Single and combined mutations in a minibinder against a BFN domain-containing protein

A phenylalanine on a helix near the target's C-terminal end lies at the heart of this site, surrounded by hydrophobic side chains of the starting binder. The target is a BFN domain-containing protein from Actinomycetes, and the sequence shown may be one domain of it. The binder is a 63-residue, three-helix minibinder. All structures here are computed rather than measured, so every effect on binding is a prediction.

Target sequence: MSEMRVVGVRVELPANSPILLLREANGDRYLPIWIGQAEATAIAIELQGVRPARPLTHDLLKDVIGALGRQLQQVRITDLQEGTYFAELVFEGDIRVSARPSDSVALALRVGVPVHAEEAVLAEAGLIIPDEQEDEVEKFREFLDSISPEDFRGADT

Starting binder sequence: MTRFEKFLEKFKKESGKTLAQMFAFLLRILIEAKEEGNPDKEEVVIEAIQFLKDMIEEKRKEQ

The two are predicted to dock like this:
């Protein structure tokens, strides 16, 4: 079980699914999770420190949990099955609620509780990102600097 | 084939890198673009990441 930090999310690309990127707090592995637009927006708003005048869905969820007298203790990314990630909300008394990782993270950030990932998930889908400047990364960077989103949709023109 | 597909085929042939290794390169570049605060670059990198993810998933289904 590893504690994860939210590296970020992108929500401004309507043609593609947003990516939630998590990193081990005490390790080198990253976990990229494709998530829905609404959930990505909820995560991005919280990361930016934006405070809407009215609660959004995940703010309301936090408020409801508090009004019912329950205490979220952590969220856990528990499984990966055929490309689908599963998570749990863990409350006091070991009460567990199945959830999407996206909603779990959006809630965890608002409440201020840890996000964890099971070792099996990290072993299967975790990536070590090279931290050295290499000729190969530079070739990718140079190529990506030379193209636009349109280049992913069509033939050379 | 797209320009990105052509690049990936050439890069794979010349470097011997796997799709997973190329995915890690893209994640590094995404992190750099986020730190720079360059949303146009982030958009291109995310498109590339999504494209490569789709290729990996398609290859997995063929097995």
């Amino acid at each position: 079980m590893s504690e994860m930090r939210v590296v970020g999310v992108r929500v401004e690309l309507p043609a593609n699914s947003p990516i939630l990127l998590l990193r081990e707090a005490n390790g080198d592995r990253y976990l990229p999770i494709w998530i829905g637009q609404a959930e990505a927006t909820a995560i991005a708003i919280e990361l930016q420190g934006v405070r809407p005048a009215r609660p959004l869905t995940h703010d309301l969820l936090k408020d409801v949990i508090g009004a019912l007298g329950r205490q979220l203790q952590q969220v856990r990314i528990t499984d990966l099955q055929e490309g689908t990630y599963f998570a749990e909300l863990v409350f006091e008394g070991d009460i567990r609620v199945s959830a999407r990782p996206s909603d779990s993270v959006a809630l965890a950030l608002r409440v201020g509780v840890p996000v964890h990932a099971e070792e099996a998930v990290l072993a299967e889908a975790g990536l070590i990102i090279p931290d050295e400047q290499e000729d190969e990364v530079e070739k990718f960077r140079e190529f990506l600097d030379s193209i636009s989103p349109e280049d992913f949709r069509g033939a050379d023109t | 084939m797209t320009r990105f597909e052509k690049f990936l085929e050439k890069f794979k042939k010349e470097s011997g890198k796997t799709l997973a290794q190329m995915f890690a390169f893209l994640l590094r570049i995404l992190i750099e673009a986020k730190e720079e605060g360059n949303p146009d670059k982030e958009e291109v990198v995310i498109e590339a990441i999504q494209f490569l993810k789709d290729m990996i998933e398609e290859k997995r289904k063929e097995q």

The central phenylalanine is target F140. The site extends from its helix to a loop carrying P149, D151 and F152 nearby, and to strands carrying R10, Y30 and W34. Each step mutates the template, meaning the best design so far, and is compared with it. Mutations always refer to the binder.

1. I31E replaces an isoleucine in helix 2 that rests against target L21 and Y30. The mutation is annotated as affinity-enhancing in the prediction. The glutamate forms salt bridges with target R5 and R23, touches V7 and Y30, and hydrogen-bonds to Y30. The gain probably comes from pairing an acid with two arginines that the isoleucine could not engage. I31E enters the template.

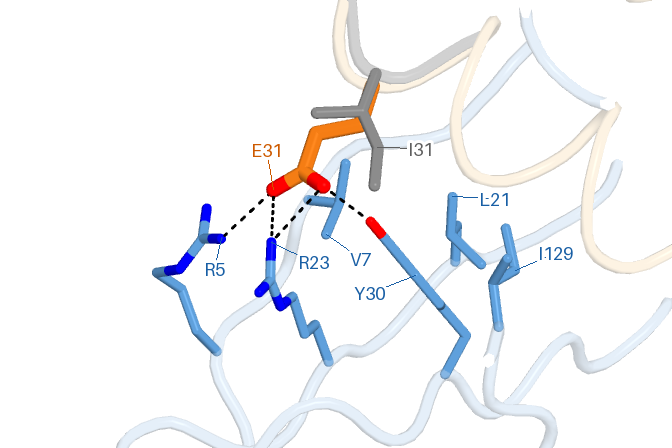
I31E with target R5, V7, L21, R23, Y30 and I129, showing the old side chain in gray, the new one in orange and target residues in blue. These views use one predicted model apiece and draw its polar contacts as dashes; the text goes by what most predictions agree on, which may be fewer bonds.

2. R3E reverses the charge of a helix 1 arginine that contacts target F143 and I147, hydrogen-bonds to the S146 backbone and forms a salt bridge with D151. In our computational screen, it is predicted to weaken binding greatly. The glutamate only grazes target F143 and D151, and binder E31 loses its salt bridge to target R5. Repulsion between the new acid and D151 is a likely cause. The template keeps R3.

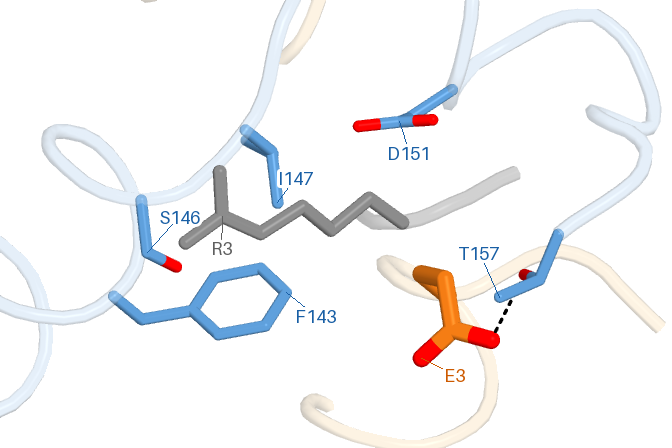
R3E with target F143, S146, I147, D151 and T157.

3. M22V shortens a helix 2 methionine that lies against target F140. On a quick computational pass, it seems to hurt binding. Valine still reaches F140, although binder F4 loses contact with target F143. The branched side chain may fit this cluster less well than flexible methionine, and it is also less favorable in a helix. M22 stays.

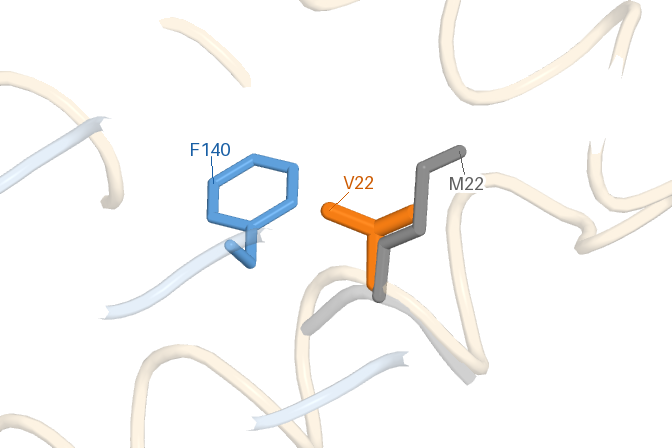
M22V with target F140.

4. E5Q removes the charge from a helix 1 residue that has no stable contact with the target. The predicted annotation is affinity-neutral. Glutamine makes no lasting contact either, which probably explains the indifference. The template is unchanged.

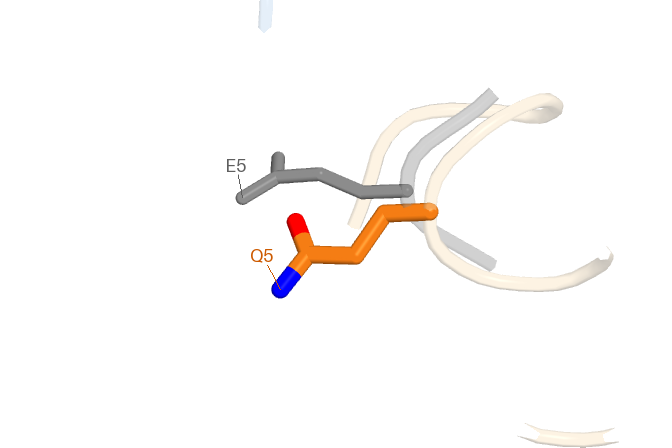
E5Q, with no target residue close enough to be drawn.

5. L27H alters a helix 2 leucine that sits against target L21, Y30 and P32. The screen predicts much weaker binding. The variant cannot be placed on the target with confidence, so its contacts are unknown. A polar imidazole is probably a poor substitute for leucine on this largely nonpolar patch. L27 is retained.

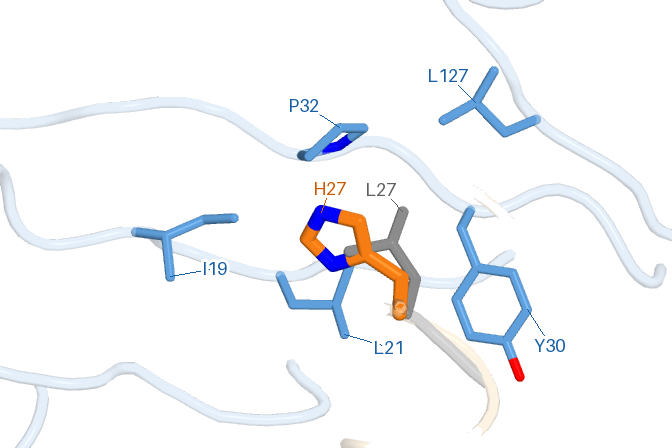
L27H, overlaid on the template's pose, with target I19, L21, Y30, P32 and L127.

6. R3P returns to the arginine that engages target F143, S146, I147 and D151. A quick pass through the model suggests it is binding-neutral. Proline keeps only a contact with D151, and is generally well tolerated at the start of a helix. Because the salt bridge can be lost at little predicted cost, the penalty in step 2 more likely reflects the added negative charge than the missing arginine. The template keeps R3.

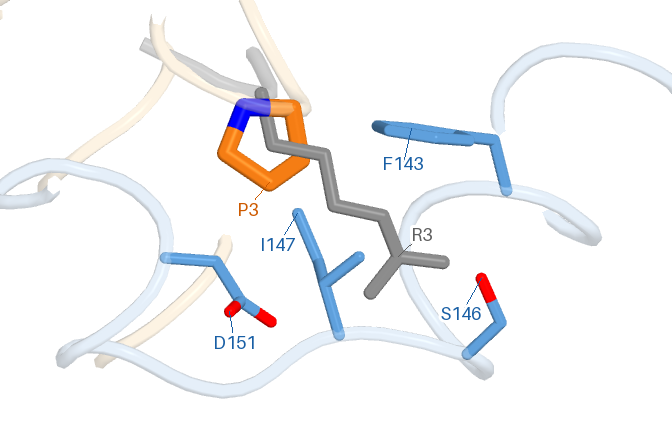
R3P with target F143, S146, I147 and D151.

7. F4V/F25L/V44T changes one residue in each helix. Binder F4 contacts target F140, F143, L144 and F152 and shares a backbone hydrogen bond with D151. Binder F25 covers target I129, Q133, E136, V137 and F140, while binder V44 meets target L144, I147, S148, P149 and F152. The combination is annotated as strongly affinity-reducing in the prediction, and no reliable binding arrangement emerges. Shrinking two aromatic residues and adding a hydroxyl probably erodes the hydrophobic interface, but this step cannot apportion the blame. None of the three is kept.

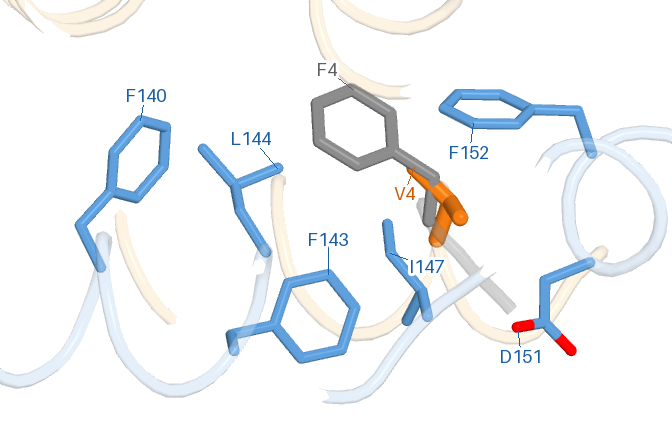
F4V, one of the mutations in this step, with target F140, F143, L144, I147, D151 and F152.

8. K12R/A20R/K53R introduces three arginines. Binder K12 in helix 1 and A20 in helix 2 have no persistent target contacts, and K53 in helix 3 lies against target W34. In our screen, the set is predicted to strengthen binding. Binder R20 now touches target L127 and hydrogen-bonds to the G126 backbone, R53 keeps the contact with target W34, and R12 remains unengaged. The added reach at position 20 is a plausible contributor, but no variant isolates it. All three enter the template.

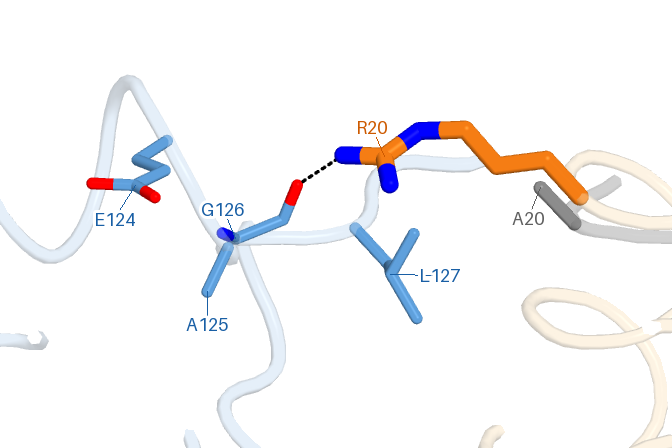
A20R, one of the mutations in this step, with target E124, A125, G126 and L127.

9. V44D places an acid in helix 3, where valine nestles against target L144, I147, S148 and P149. On a quick computational pass, it seems to hurt binding. Aspartate makes only glancing contact with target I147, P149 and F152, and neighboring binder E43 loses its contact with P149. A carboxylate probably pays to shed water here without finding a charged partner. V44 stays.

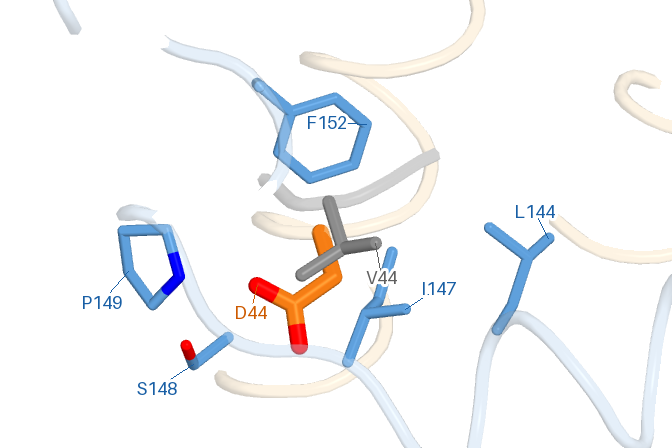
V44D with target L144, I147, S148, P149 and F152.

10. F7V removes a helix 1 ring that touches target F140 and F143. Its predicted annotation is affinity-neutral. Valine keeps only the F143 contact, while binder F4 trades target F140 and L144 for I147 and D151, including a backbone hydrogen bond to D151. That rearrangement may offset the lost ring, which appears dispensable. The template is unchanged.

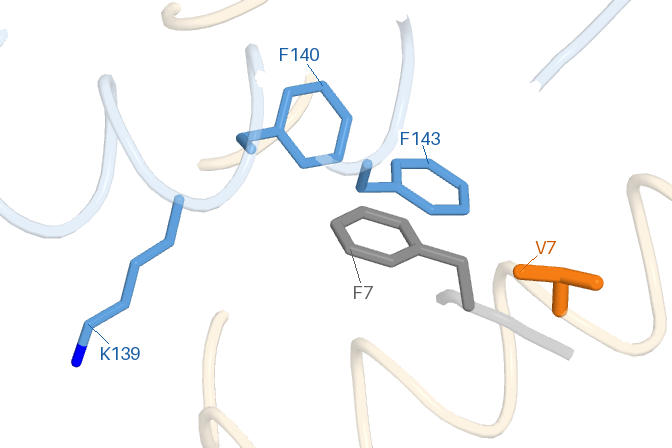
F7V with target K139, F140 and F143.

11. E31D shortens the helix 2 glutamate that pairs with target R5 and R23 and contacts V7 and Y30. The screen predicts essentially unchanged binding. Aspartate preserves all of these interactions, including the hydrogen bond to Y30, so the carboxylate seems to matter more than the length of the side chain. The template keeps E31.

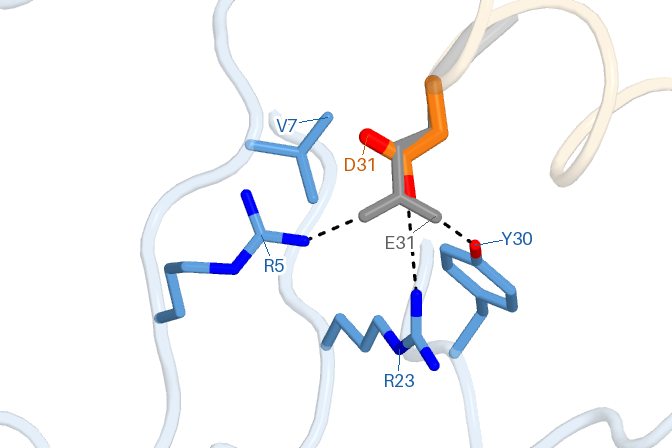
E31D with target R5, V7, R23 and Y30.

12. E42D makes the same substitution in helix 3, where glutamate forms a salt bridge with target R10. A quick pass through the model suggests it hurts binding. The salt bridge survives, but binder K34 loses contact with target V7 and comes close to the like-charged R10. The shorter acid may draw these positive charges together, and aspartate also favors helices less than glutamate does. E42 is retained.

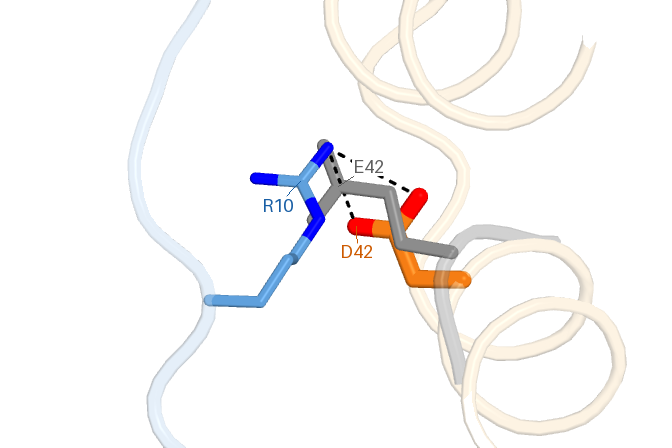
E42D with target R10.

13. F11L replaces a helix 1 phenylalanine that lies across target E136, K139 and F140. It is annotated as strongly affinity-reducing in the prediction. Modeling finds no dependable placement for the variant. Since leucine is also hydrophobic, the size and flat face of the ring are probably what suit this stretch of target helix. F11 stays.

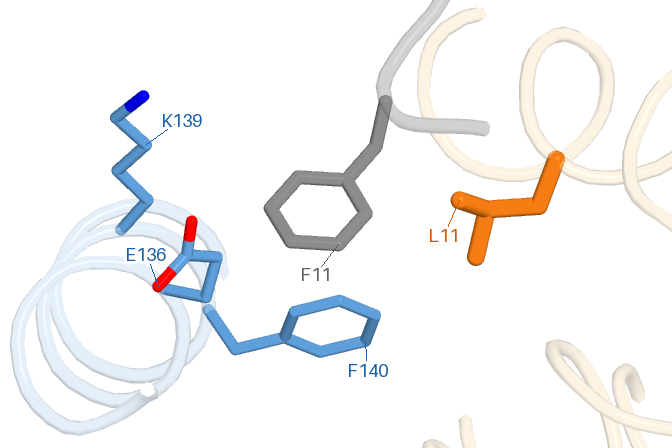
F11L, overlaid on the template's pose, with target E136, K139 and F140.

14. I46V trims a methyl group from a helix 3 residue that contacts target R10 and L13. Our screen predicts little change in binding. Valine touches both residues too, suggesting that the extra carbon contributes little. The template keeps I46.

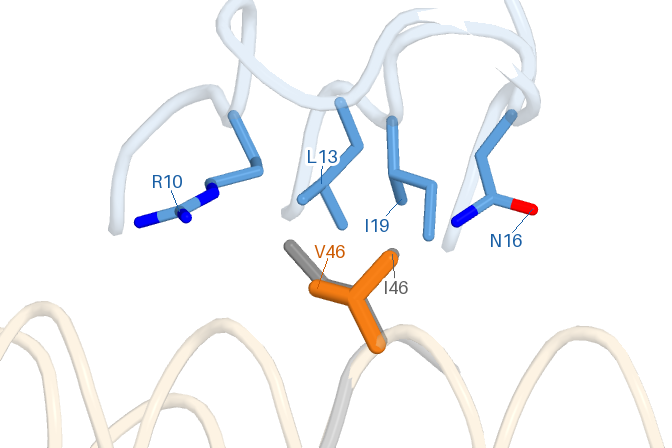
I46V with target R10, L13, N16 and I19.

15. F7E puts an acid in place of the helix 1 ring that touches target F140 and F143. On a quick computational pass, it seems to help binding. Glutamate retains the F143 contact, binder F4 shifts toward target I147 and D151, and binder T2 gains a contact with target R153. Valine caused much the same shift of F4 without a predicted gain, so the contacts do not fully explain the result. Attraction to nearby target K139 or better helix stability might contribute, although no salt bridge appears. F7E enters the template.

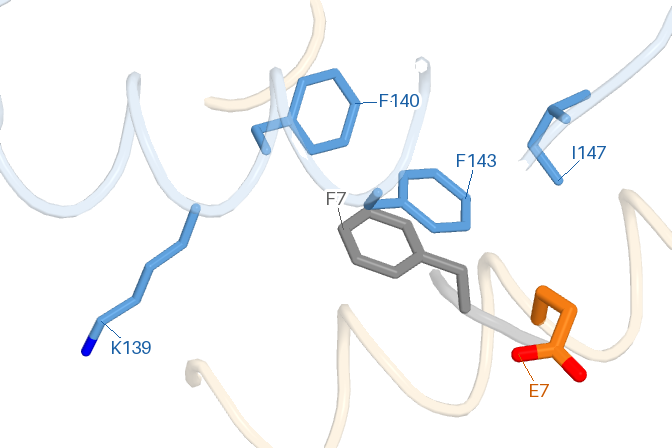
F7E with target K139, F140, F143 and I147.

16. F4V, tested here alone, shrinks a helix 1 residue that now contacts target F143, I147, D151 and F152 and shares a backbone hydrogen bond with D151. The predicted annotation is strongly affinity-reducing. Valine still touches I147, D151 and F152 but loses F143 and the hydrogen bond. Binder T2 and R3 also lose contacts, so the ring probably anchors the binder's N-terminal end. This mutation may account for much of the loss in step 7, though that template differed and F25L and V44T remain untested alone. F4 is retained.

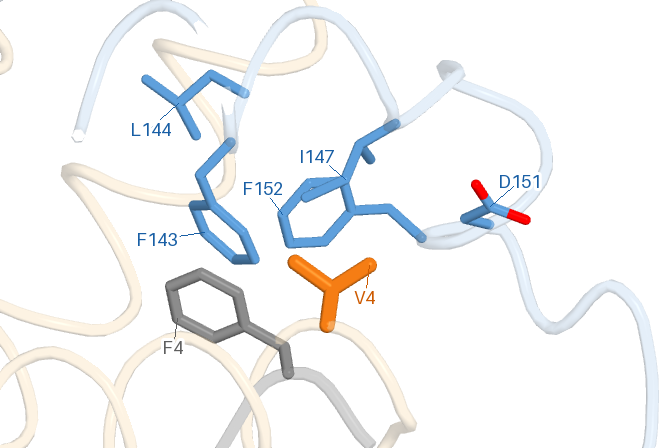
F4V with target F143, I147, L144, D151 and F152.

17. K10R swaps one basic residue for another at a helix 1 position with no sustained target contact. The screen predicts about the same binding. The arginine also stays clear of the target, and although binder K17 loses its salt bridge with target E136, this carries no evident cost. The template is unchanged.

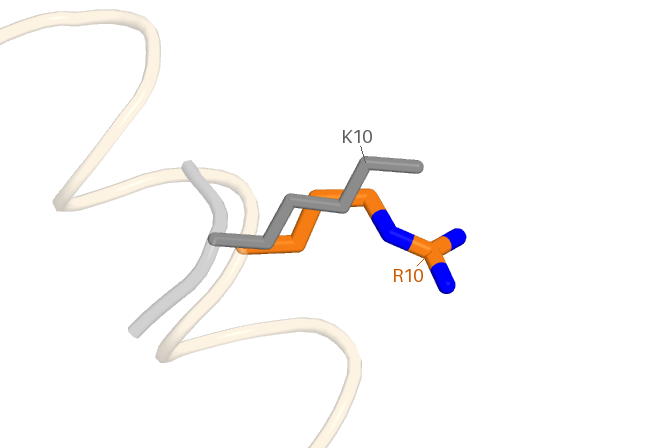
K10R, with no target residue close enough to be drawn.

The best design overall is the template from step 15, which carries F7E/K12R/A20R/I31E/K53R. It is predicted to bind far better than the starting design, and its interface is modeled with confidence.

Final binder sequence: MTRFEKELEKFRKESGKTLRQMFAFLLRILEEAKEEGNPDKEEVVIEAIQFLRDMIEEKRKEQ

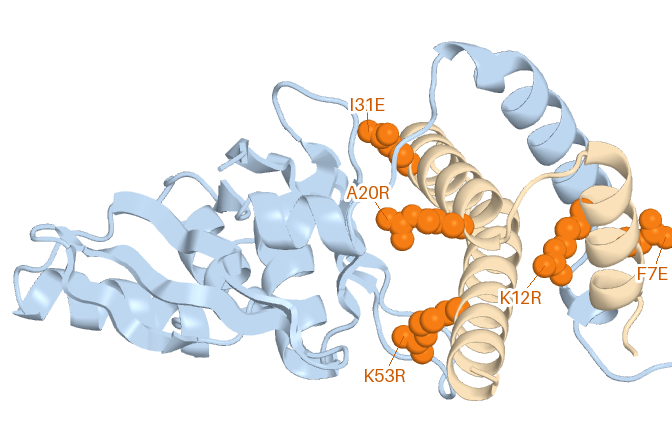
The final complex, with the target in pale blue, the binder in pale orange and side chains that differ from the start as orange spheres.

For this target, the predictions favor a hydrophobic center bordered by matched charges. The center calls for phenylalanine at binder positions 4 and 11, which between them cover target F140, F143 and F152. It also favors methionine over valine at 22, leucine at 27 against target L21, Y30 and P32, and nonpolar valine at 44 against the target loop around P149. Binder F25, L26 and I29 also contact target F140 in the final model, but none was tested alone.

At the border, the predictions favor either acid at binder position 31 for target R5 and R23, glutamate specifically at 42 for target R10, and glutamate over the two hydrophobic residues tried at 7. The arginines at binder positions 12, 20 and 53 are supported only as a group, while positions 5, 10 and 46 tolerate conservative changes. The models disfavor an acid at binder position 3 beside target D151, charged or polar replacements such as aspartate at 44 and histidine at 27, and smaller aliphatic side chains in place of the rings at 4 and 11.